# Reading an antibody interface on an N-acetyltransferase, one substitution at a time

The target is an N-acetyltransferase from Lactiplantibacillus, possibly one domain of it.

Target sequence: MVKSMEFTREAHRFYFNDETGKLAGEITFPAINDDQTWVIEHTFVRDDYGHQGIAGQLTRAVIEAARAEGKHIQPLCTYAKAYFDRHPEAADVLVTSSQSKE

Starting antibody, heavy-chain and light-chain variable domains: VH: EVQLQESGPGLVKPSETLSLTCTVSGDSITKYDQNWIRQPPGRALEWMGYISYRGSTEYSLSLRSRITISRDTSKNQYSLRLSSVTAADTAMYYCALYDRSSLAIDYWGQGTTVTVSS VL: DIVLTQSPSSLSASVGDRVTITCRASESNSNSNSDSLHWFQQKPGKAPKLLIYLVFFLQSGVPSRFSGSGSGTDFTLTISSLQPEDFATYYCQQRSGNTWTFGQGTKLEIK

A model of the two together, with the target as the first chain:
């Protein structure tokens, strides 16, 4: 059973806290290329929240925000890279080599 | 402006523990991953390890059994300990910060030389 | 851990020359398809200076004669018109998972 999470958004970060207010998961996506590209640099889900699909939900939140804001994504962290390999339907937001070169 | 300064003994005897401290000014170390990198004379740079912005550590495979990186956030300092040193550990030692917003290790200290000799 | 092999290990060139330095990773980041390859310049007696990050992007203040290219396991640093201040040793660096690795370096000497 996968629970739909609601994440708190900062400019280049989604996160959520546990019931005691301590960080339980986050994804960071600093901007490069004159703010045209978000780099998914770090994905974290605390062990007691593991195996619940939360890292995938964090990644999808970044993809949907990038679509809405006209950004491209360069996956850097291991989870994000694997996510895009498994989800070719998300390829519309990926940085292309011509965009990176320019 | 972020500035880093390495400090510690320049001479360490074989089999003893090398210990260095990096003092950071201009920003909090907790915004960065705090790295140690060394360079033996005339040789390549070698990444040794870091303590992350969250306080977790990662070490290079070759040094993992001998290295400890720790920090004191109240003093804005982090430290390197390398046990059981030999002459092969003679090097210039750099502290350096990984900045998530620039996505690279782009703040470096001047370096300090440590010689391992009887 | 990934091993980065640079070619050549050293070279001599004249002011105005186009210089190309390569970096080859021992394996692709198979758990990651990230192109997390960076280039540093180090002058004698100085700490390394970041030139290019994420294969392509120039660090602030780096002259436009420097450029990077590549993907997968093969990466290139190019200096389009060599200047006297470009005499240095150049290192590639790659992030793999949570660890970092440097190449062995390429020493560039001016004829």
């Amino acid at each position: 059973m996968v629970k739909s999470m609601e994440f708190t958004r900062e400019a280049h970060r989604f996160y959520f806290n546990d019931e005691t207010g301590k960080l339980a998961g986050e994804i960071t996506f600093p901007a490069i290329n004159d703010d045209q590209t978000w780099v998914i640099e770090h994905t974290f889900v605390r062990d007691d929240y593991g195996h619940q699909g939360i890292a995938g939900q964090l990644t999808r939140a970044v993809i949907e925000a990038a679509r809405a804001e006209g950004k491209h994504i360069q996956p850097l962290c291991t989870y994000a890279k694997a996510y895009f390999d498994r989800h070719p339907e998300a390829a519309d937001v990926l940085v292309t080599s011509s965009q990176s070169k320019e | 402006e972020v500035q880093l300064q390495e400090s510690g003994p320049g001479l360490v005897k074989p089999s003893e523990t090398l210990s260095l401290t990096c003092t950071v000014s201009g920003d909090s170390i907790t915004k960065y991953d705090q790295n140690w990198i060394r360079q033996p004379p005339g040789r390549a740079l070698e990444w040794m390890g870091y303590i992350s912005y969250r306080g977790s550590t990662e070490y290079s495979l070759s040094l993992r059994s001998r290295i400890t990186i720790s920090r004191d956030t109240s003093k804005n300092q982090y430290s390197l300990r390398l046990s059981s040193v030999t002459a092969a550990d003679t090097a210039m030692y750099y502290c350096a910060l990984y900045d998530r917003s620039s996505l690279a290790i782009d703040y470096w200290g001047q370096g300090t030389t440590v010689t391992v000799s009887s | 851990d990934i091993v980065l092999t640079q070619s050549p290990s050293s070279l001599s060139a004249s002011v105005g020359d186009r210089v190309t330095i390569t970096c080859r990773a021992s394996e692709s980041n198979s758990n990651s398809n990230s192109d997390s390859l960076h280039w540093f310049q180090q002058k004698p007696g100085k700490a390394p200076k970041l030139l290019i990050y994420l294969v392509f992007f120039l660090q602030s203040g780096v002259p436009s004669r420097f450029s990077g290219s590549g993907s997968g396991t093969d990466f290139t640093l190019t200096i389009s018109s060599l200047q006297p201040e470009d005499f240095a040793t150049y290192y590639c660096q790659q992030r793999s998972g949570n660890t970092w690795t440097f190449g062995q370096g390429t020493k560039l000497e001016i004829k």

Every structure and every binding outcome below comes from computation; nothing was measured at the bench. Residues are numbered straight along each chain as shown, not by an antibody scheme.

## CDR-H3 and the light-chain loops

What happens when heavy-chain R100K, in CDR-H3, is combined with light-chain N31D, in CDR-L1? Predicted affinity is lower, so the starting design remains the current lead. In that design, heavy-chain Arg100 lies against target Glu41, while light-chain Asn31 only grazes target Lys81. After the change, Lys100 makes just slight contact with Glu41 and Pro30, and Asp31 has no lasting contact. The whole antibody also shifts: heavy-chain Tyr53 gives up its hydrogen bonds to target Glu26 and His42. Those lost polar contacts may account for the drop, but the pair cannot be separated here.

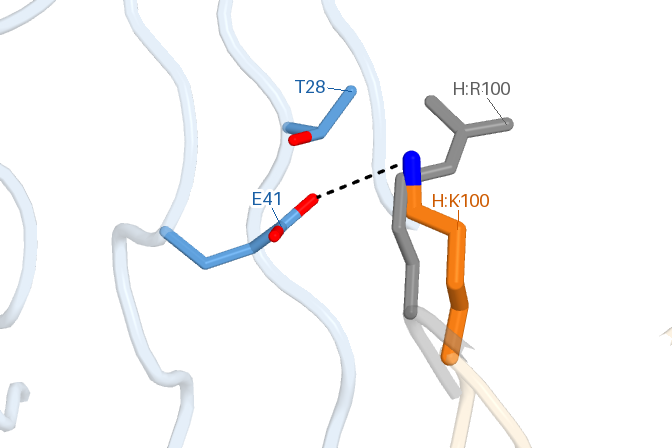
Heavy-chain R100K near target Thr28 and Glu41, with the old side chain in gray, the new one in orange and the target's residues in blue. Throughout, dashed lines are the polar contacts of just the one model drawn; some don't hold up in repeat predictions, and the text doesn't count them.

Can the current lead take heavy-chain R54K in CDR-H2 together with light-chain D35L in CDR-L1 and L54S in CDR-L2? Predicted affinity is much lower, and all three substitutions are dropped. Before the change, heavy-chain Arg54 rests on target Phe44, light-chain Asp35 sits near target Gln74 and Lys81, and light-chain Leu54 lightly meets Ile32, Val39 and Leu76. The model of the variant is too uncertain to read new contacts from. One plausible cost is that leucine at 35 removes a negative charge close to a lysine, though any of the three could be responsible.

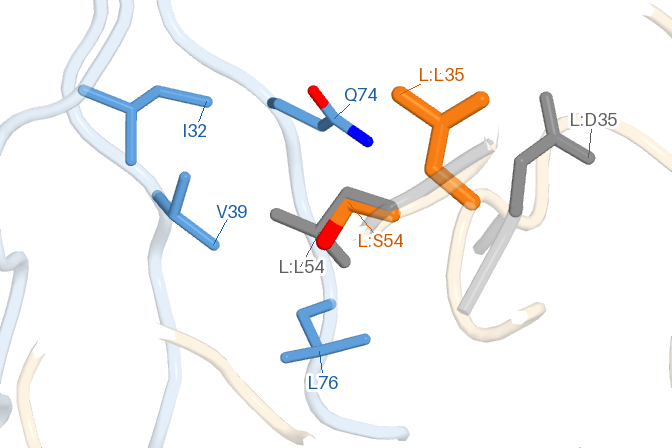
Light-chain D35L and L54S, laid onto the earlier design's pose, near target Ile32, Val39, Gln74 and Leu76.

What does a larger, aromatic side chain do at the centre of CDR-H3, with heavy-chain L103F joined by light-chain L58N in CDR-L2? Predicted affinity is higher, and both substitutions carry forward into the new lead. Heavy-chain Leu103 touches target Pro30, Val39 and Glu41; Phe103 keeps those and adds Ile32 and Leu76. Light-chain position 58, previously without a settled contact, now lightly meets Ser100. The pose shifts as well, losing the heavy-chain Tyr53 hydrogen bonds and the Arg54 contact with Phe44, while light-chain Tyr53 settles on Ile32. The wider greasy contact of Phe103 probably helps, although this trial alone cannot divide the gain.

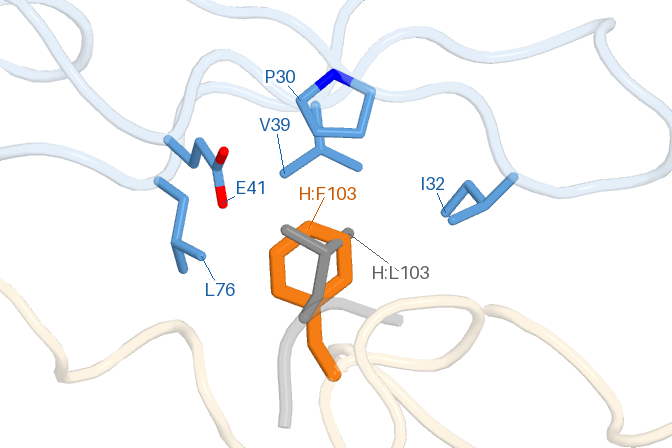
Heavy-chain L103F among target Pro30, Ile32, Val39, Glu41 and Leu76.

## CDR-L1 and CDR-L2

How does the lead respond to light-chain D35R in CDR-L1 plus L54V in CDR-L2? Predicted affinity is much lower, and the lead stays as it was. Asp35 had been close to target Gln74, Pro75, Leu76 and Lys81, while Leu54 rested on Val39 and its backbone held a hydrogen bond to Gln74. In the variant the antibody adopts a different pose: Arg35 lies on Leu76 and pairs backbone to backbone with Glu41, and Val54 moves against Glu41. Replacing a negative charge with a positive one near Lys81 is a likely source of trouble, but the smaller residue at 54 may share the blame.

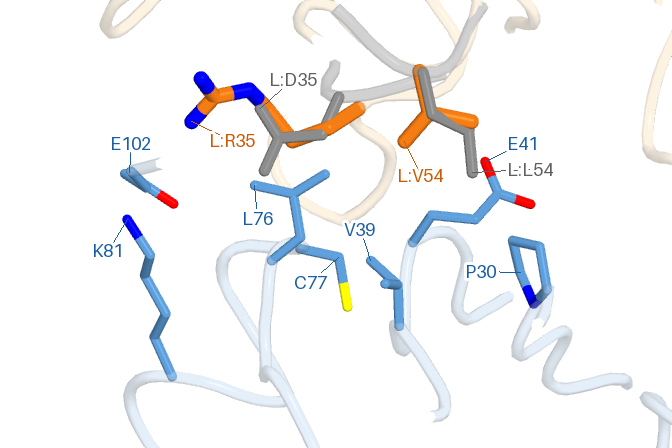
Light-chain D35R and L54V, with the old binder laid onto the new pose, near target Pro30, Val39, Glu41, Leu76, Cys77, Lys81 and Glu102.

What if three light-chain positions change together, N31D and S36Q in CDR-L1 and F56M in CDR-L2? Predicted affinity is higher, and all three substitutions join the lead. Asn31 had no lasting contact; the backbone of Asp31 now hydrogen-bonds to target Lys81. Ser36 only grazed Leu76, whereas the longer Gln36 rests on it. Met56 keeps Phe56's contacts with Val95 and Ser97 but gives up those with Gln74 and Ser100. Nearby, the unchanged Asp35 forms a salt bridge with Lys81, and Leu54 loses its hold on Val39 and Gln74. The stronger charge pairing around Lys81 may drive the gain, but no single substitution can claim it.

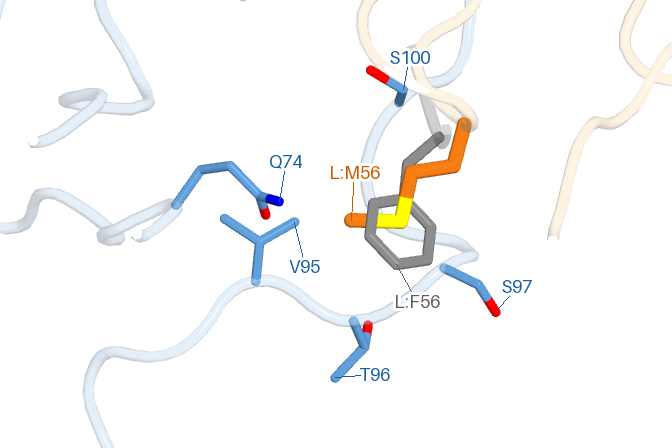
Light-chain F56M near target Gln74, Val95, Thr96, Ser97 and Ser100.

## CDR-H3 and CDR-L1 near Glu41 and Lys81

Do heavy-chain R100P, light-chain S32N and light-chain D35T work together in this lead? Predicted affinity is much lower, and none is kept. In the lead, heavy-chain Arg100 forms a salt bridge with target Glu41, and light-chain Asp35 forms one with target Lys81. Pro100 and Thr35 are both uncharged and manage only slight contact with those surroundings. Asn32 does gain a firmer contact with Leu76 than Ser32 had. Losing two salt bridges at once probably outweighs that, though the trial does not show how much each one matters.

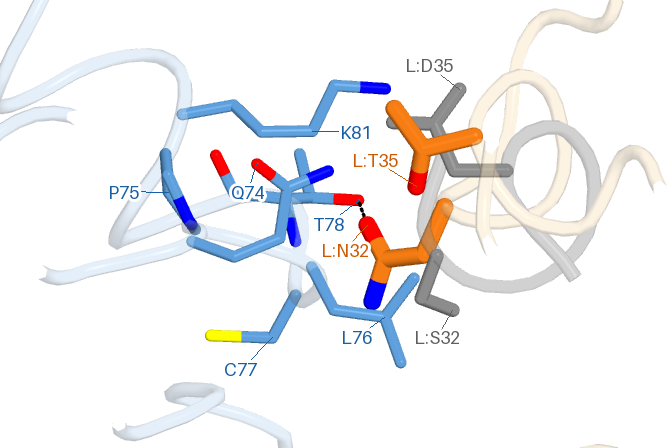
Light-chain S32N and D35T near target Gln74, Pro75, Leu76, Cys77, Thr78 and Lys81.

What does heavy-chain D106Q do, towards the end of CDR-H3 and away from the target? Predicted affinity is higher, and this single substitution carries forward. Yet neither Asp106 nor Gln106 has a lasting contact with the target. The substitution swaps a negative charge for a neutral polar group, but the contacts do not explain why that should help.

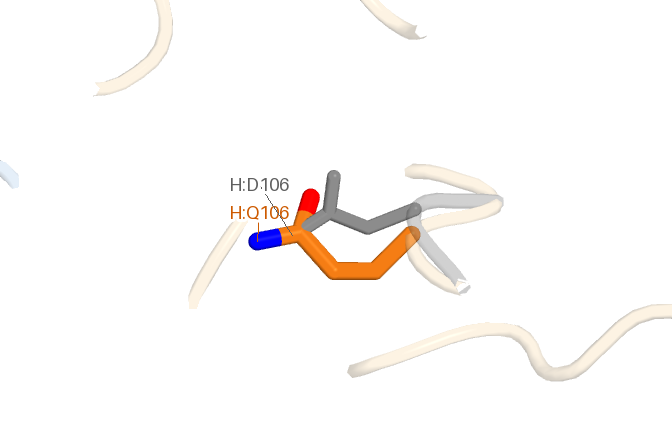
Heavy-chain D106Q, with no target residue close enough to be drawn.

Can heavy-chain R100Q be paired with light-chain Q36Y? Predicted affinity is much lower, and the lead is unchanged. Heavy-chain Arg100 starts with its salt bridge to target Glu41, and light-chain Gln36 lies on target Leu76. The variant's modelled pose is too unsure to say what replaces either contact. Glutamine carries no charge, so it cannot restore the salt bridge, which may be part of the loss; the effect of tyrosine at 36 remains unseparated.

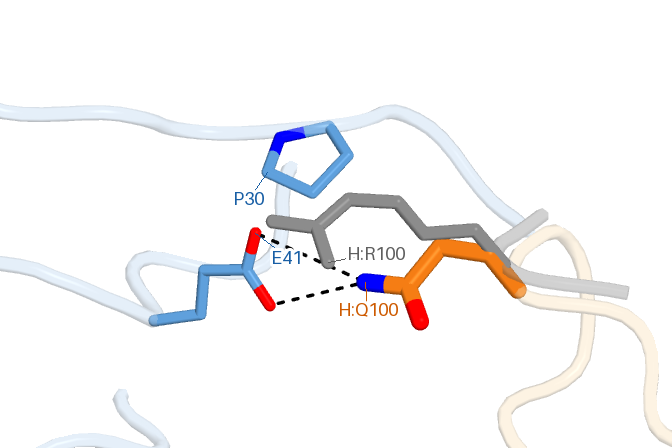
Heavy-chain R100Q beside target Pro30 and Glu41.

## CDR-H3 and the CDR-L2 side

Is there room for a large aromatic group next to Phe103, in the form of heavy-chain S102W? Predicted affinity is lower, and Ser102 stays. Ser102 only brushes target Ile32, and Trp102 does not hold even that contact. Because this substitution is tested alone, the drop belongs to it. The likeliest reading is that tryptophan's bulk is poorly accommodated here.

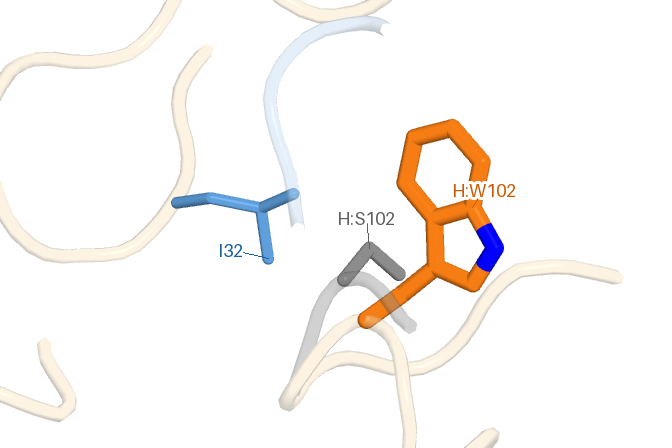
Heavy-chain S102W near target Ile32.

What becomes of the lead when heavy-chain R100Q is joined by light-chain Y53F, in the framework beside CDR-L2, and F57L, within CDR-L2? Predicted affinity is much lower, and all three are set aside. Heavy-chain Gln100 still hydrogen-bonds to target Glu41 but lacks the charge for a salt bridge. Light-chain Phe53 stays on Ile32 yet loses Tyr53's hydrogen bond to the backbone of Asn33. Light-chain Phe57 had spanned Ile32, Asn33, Thr37, Gln74, Val95 and Ser100; Leu57 touches only Val95. Neighbouring Met56 and Asn58 also lose their contacts with Ser100. The smaller, non-aromatic side chain at 57 probably contributes, but the three losses arrive together.

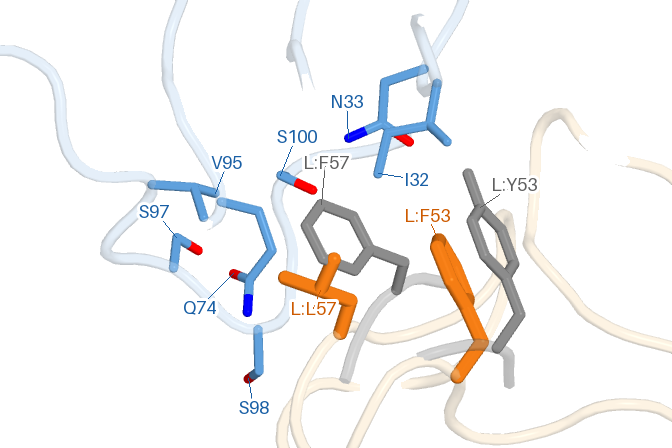
Light-chain Y53F and F57L near target Ile32, Asn33, Gln74, Val95, Ser97, Ser98 and Ser100.

## CDR-L3 and CDR-H3

Does light-chain R95K, in CDR-L3, matter to the lead? Predicted affinity is essentially unchanged, and Arg95 is retained. In the starting pose this arginine paired with target Glu41, but in the current one neither Arg95 nor Lys95 has a lasting contact. With the same charge and no settled partner, little difference is expected.

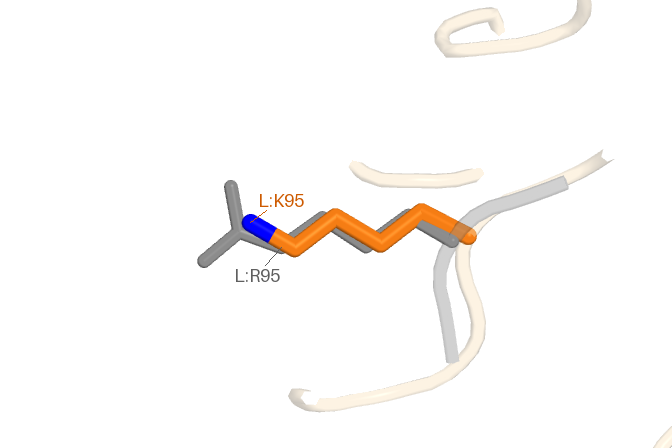
Light-chain R95K, with no target residue close enough to be drawn.

How does heavy-chain R100K behave on its own in the present lead? Predicted affinity is higher, and Lys100 carries forward. Arg100 forms a salt bridge with target Glu41; Lys100 keeps it and also rests on Pro30. Preserving the positive charge while adding that contact is a reasonable explanation. The same substitution accompanied a drop in the first trial, but there it came with N31D and in a different pose, so its value seems to depend on its surroundings.

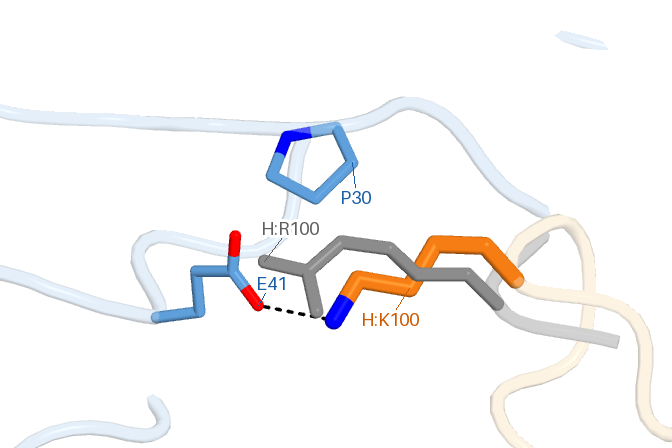
Heavy-chain R100K beside target Pro30 and Glu41.

What if heavy-chain F103L returns the centre of CDR-H3 to its original leucine? Predicted affinity is much lower, and Phe103 stays. Phe103 reaches target Pro30, Ile32, Val39, Glu41 and Leu76, whereas Leu103 keeps only Val39. Light-chain Ser67, in the framework, also loses its contact with Lys101. As the only substitution, F103L shows that phenylalanine itself matters in this lead, most likely because it covers more of the greasy surface.

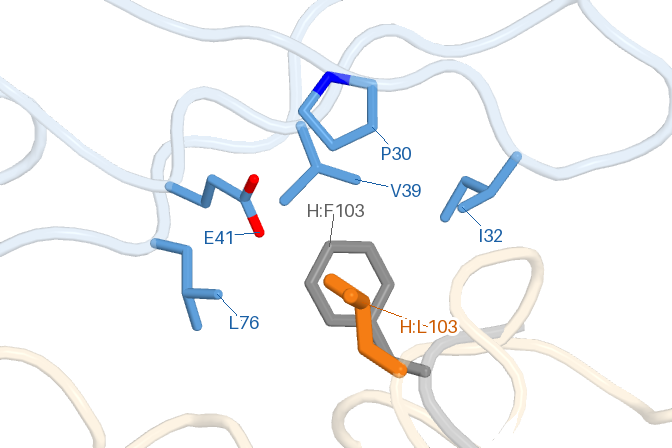
Heavy-chain F103L among target Pro30, Ile32, Val39, Glu41 and Leu76.

Can three small substitutions, heavy-chain S102T with light-chain R95K and N98S, shift the balance? Predicted affinity is about the same, and the lead is kept. Thr102 brushes target Ile32 just as Ser102 did, and positions 95 and 98 in CDR-L3 have no lasting contact before or after. With the contacts so similar, the flat result is unsurprising.

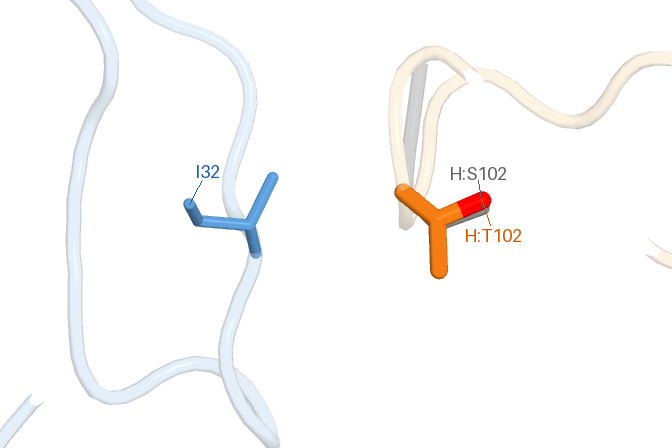
Heavy-chain S102T near target Ile32.

## CDR-H3, CDR-L2 and CDR-L3

What happens when heavy-chain F103G meets light-chain F57Y and N58R in CDR-L2? Predicted affinity is much lower, and none is adopted. Heavy-chain Phe103 and light-chain Phe57 both cover broad stretches of the target, while Asn58 pairs backbone to backbone with Ser100 and lies on Lys101. The variant has no dependable pose to compare. Glycine has no side chain to replace phenylalanine's contacts, which probably costs a good deal; arginine at 58 also brings a positive charge near Lys101, and the shares cannot be told apart.

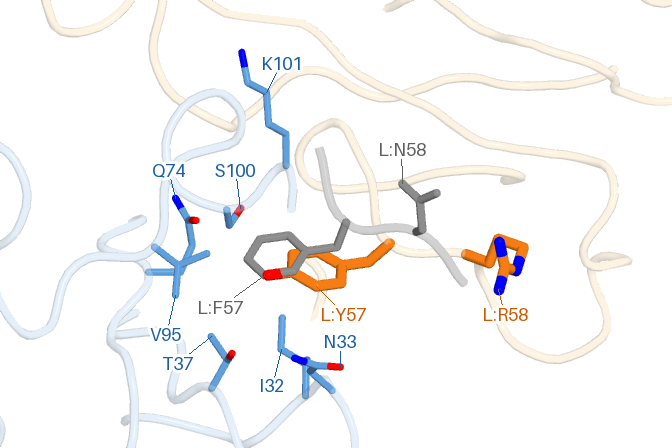
Light-chain F57Y and N58R near target Ile32, Asn33, Thr37, Gln74, Val95, Ser100 and Lys101.

Does CDR-H3 tolerate heavy-chain D99S and S102T together? Predicted affinity hardly moves, and the lead stands. Position 99 has no lasting contact with either residue, and Thr102 repeats Ser102's light touch on target Ile32. Neither substitution disturbs a major contact, which fits the outcome.

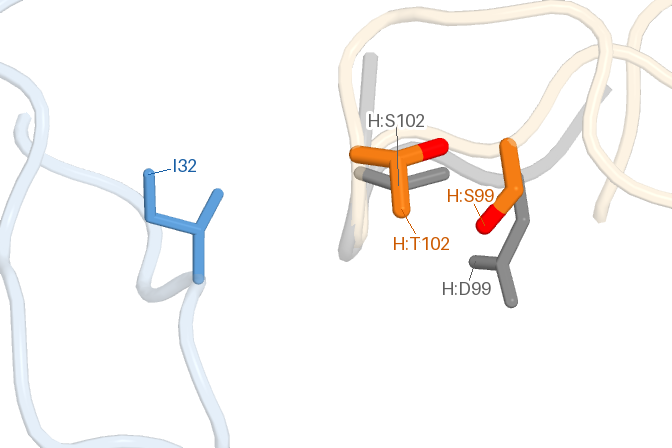
Heavy-chain D99S and S102T near target Ile32.

And light-chain N98S alone, in CDR-L3? Predicted affinity is again level with the lead, which keeps Asn98. Neither residue has a settled target contact, so there is little at the interface for this substitution to alter.

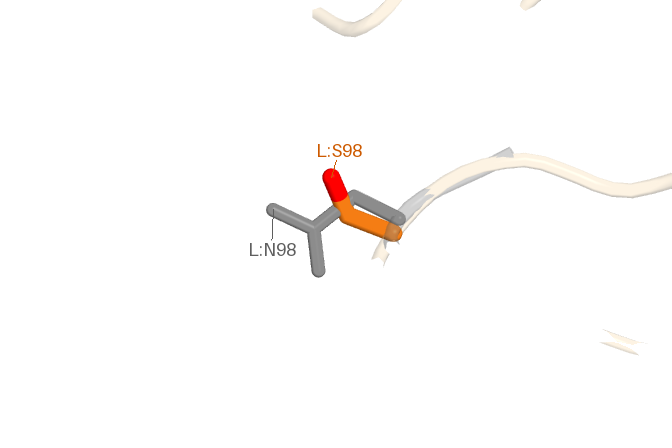
Light-chain N98S, with no target residue close enough to be drawn.

## What this target wants from a binder

The best design overall is the lead established by heavy-chain R100K on its own. It combines heavy-chain R100K, L103F and D106Q with light-chain N31D, S36Q, F56M and L58N, and its predicted affinity is much higher than that of the starting antibody.

Final antibody, heavy-chain and light-chain variable domains: VH: EVQLQESGPGLVKPSETLSLTCTVSGDSITKYDQNWIRQPPGRALEWMGYISYRGSTEYSLSLRSRITISRDTSKNQYSLRLSSVTAADTAMYYCALYDKSSFAIQYWGQGTTVTVSS VL: DIVLTQSPSSLSASVGDRVTITCRASESNSDSNSDQLHWFQQKPGKAPKLLIYLVMFNQSGVPSRFSGSGSGTDFTLTISSLQPEDFATYYCQQRSGNTWTFGQGTKLEIK

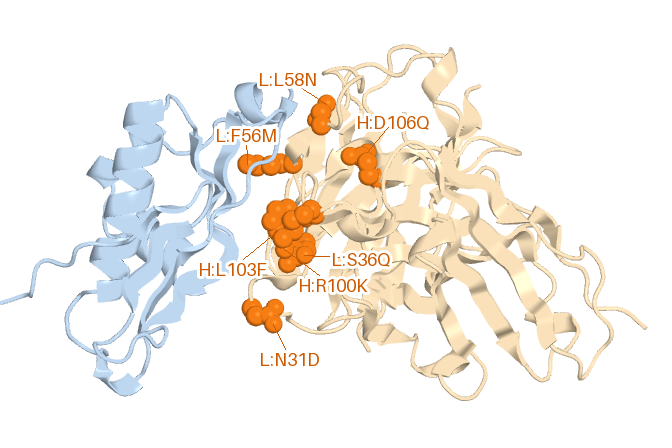
The whole final complex, with the target in pale blue, the binder in pale orange and the side chains that differ from the start as orange spheres.

The predictions favor a broad aromatic side chain at heavy-chain 103, set against target Pro30, Ile32, Val39 and Leu76. This is the best-supported lesson, since returning to leucine alone brings a large predicted loss. Light-chain Phe57 appears to play a similar role across Ile32, Thr37, Gln74 and Val95, but its replacements were tried only in company.

Charge matters on both sides. Heavy-chain 100 favors a positive residue facing target Glu41, with lysine preferred in the later lead. The proline and glutamine variants do poorly, though always alongside other substitutions. Light-chain 35 favors a negative residue facing target Lys81: leucine, arginine and threonine all accompany large predicted losses, again never alone. Around them, light-chain Gln36 rests on Leu76, Tyr53 bonds to the backbone of Asn33, and residues 56 to 58 line the Ser100 and Lys101 edge.

The predictions advise against tryptophan at heavy-chain 102, where serine and threonine appear interchangeable. Light-chain 95 and 98 tolerate the conservative changes tried, so they offer little leverage in this pose. Heavy-chain Gln106 is worth keeping, even though its contacts give no reason why. Above all, a substitution should be judged in the pose it will occupy, as the two trials of heavy-chain R100K suggest.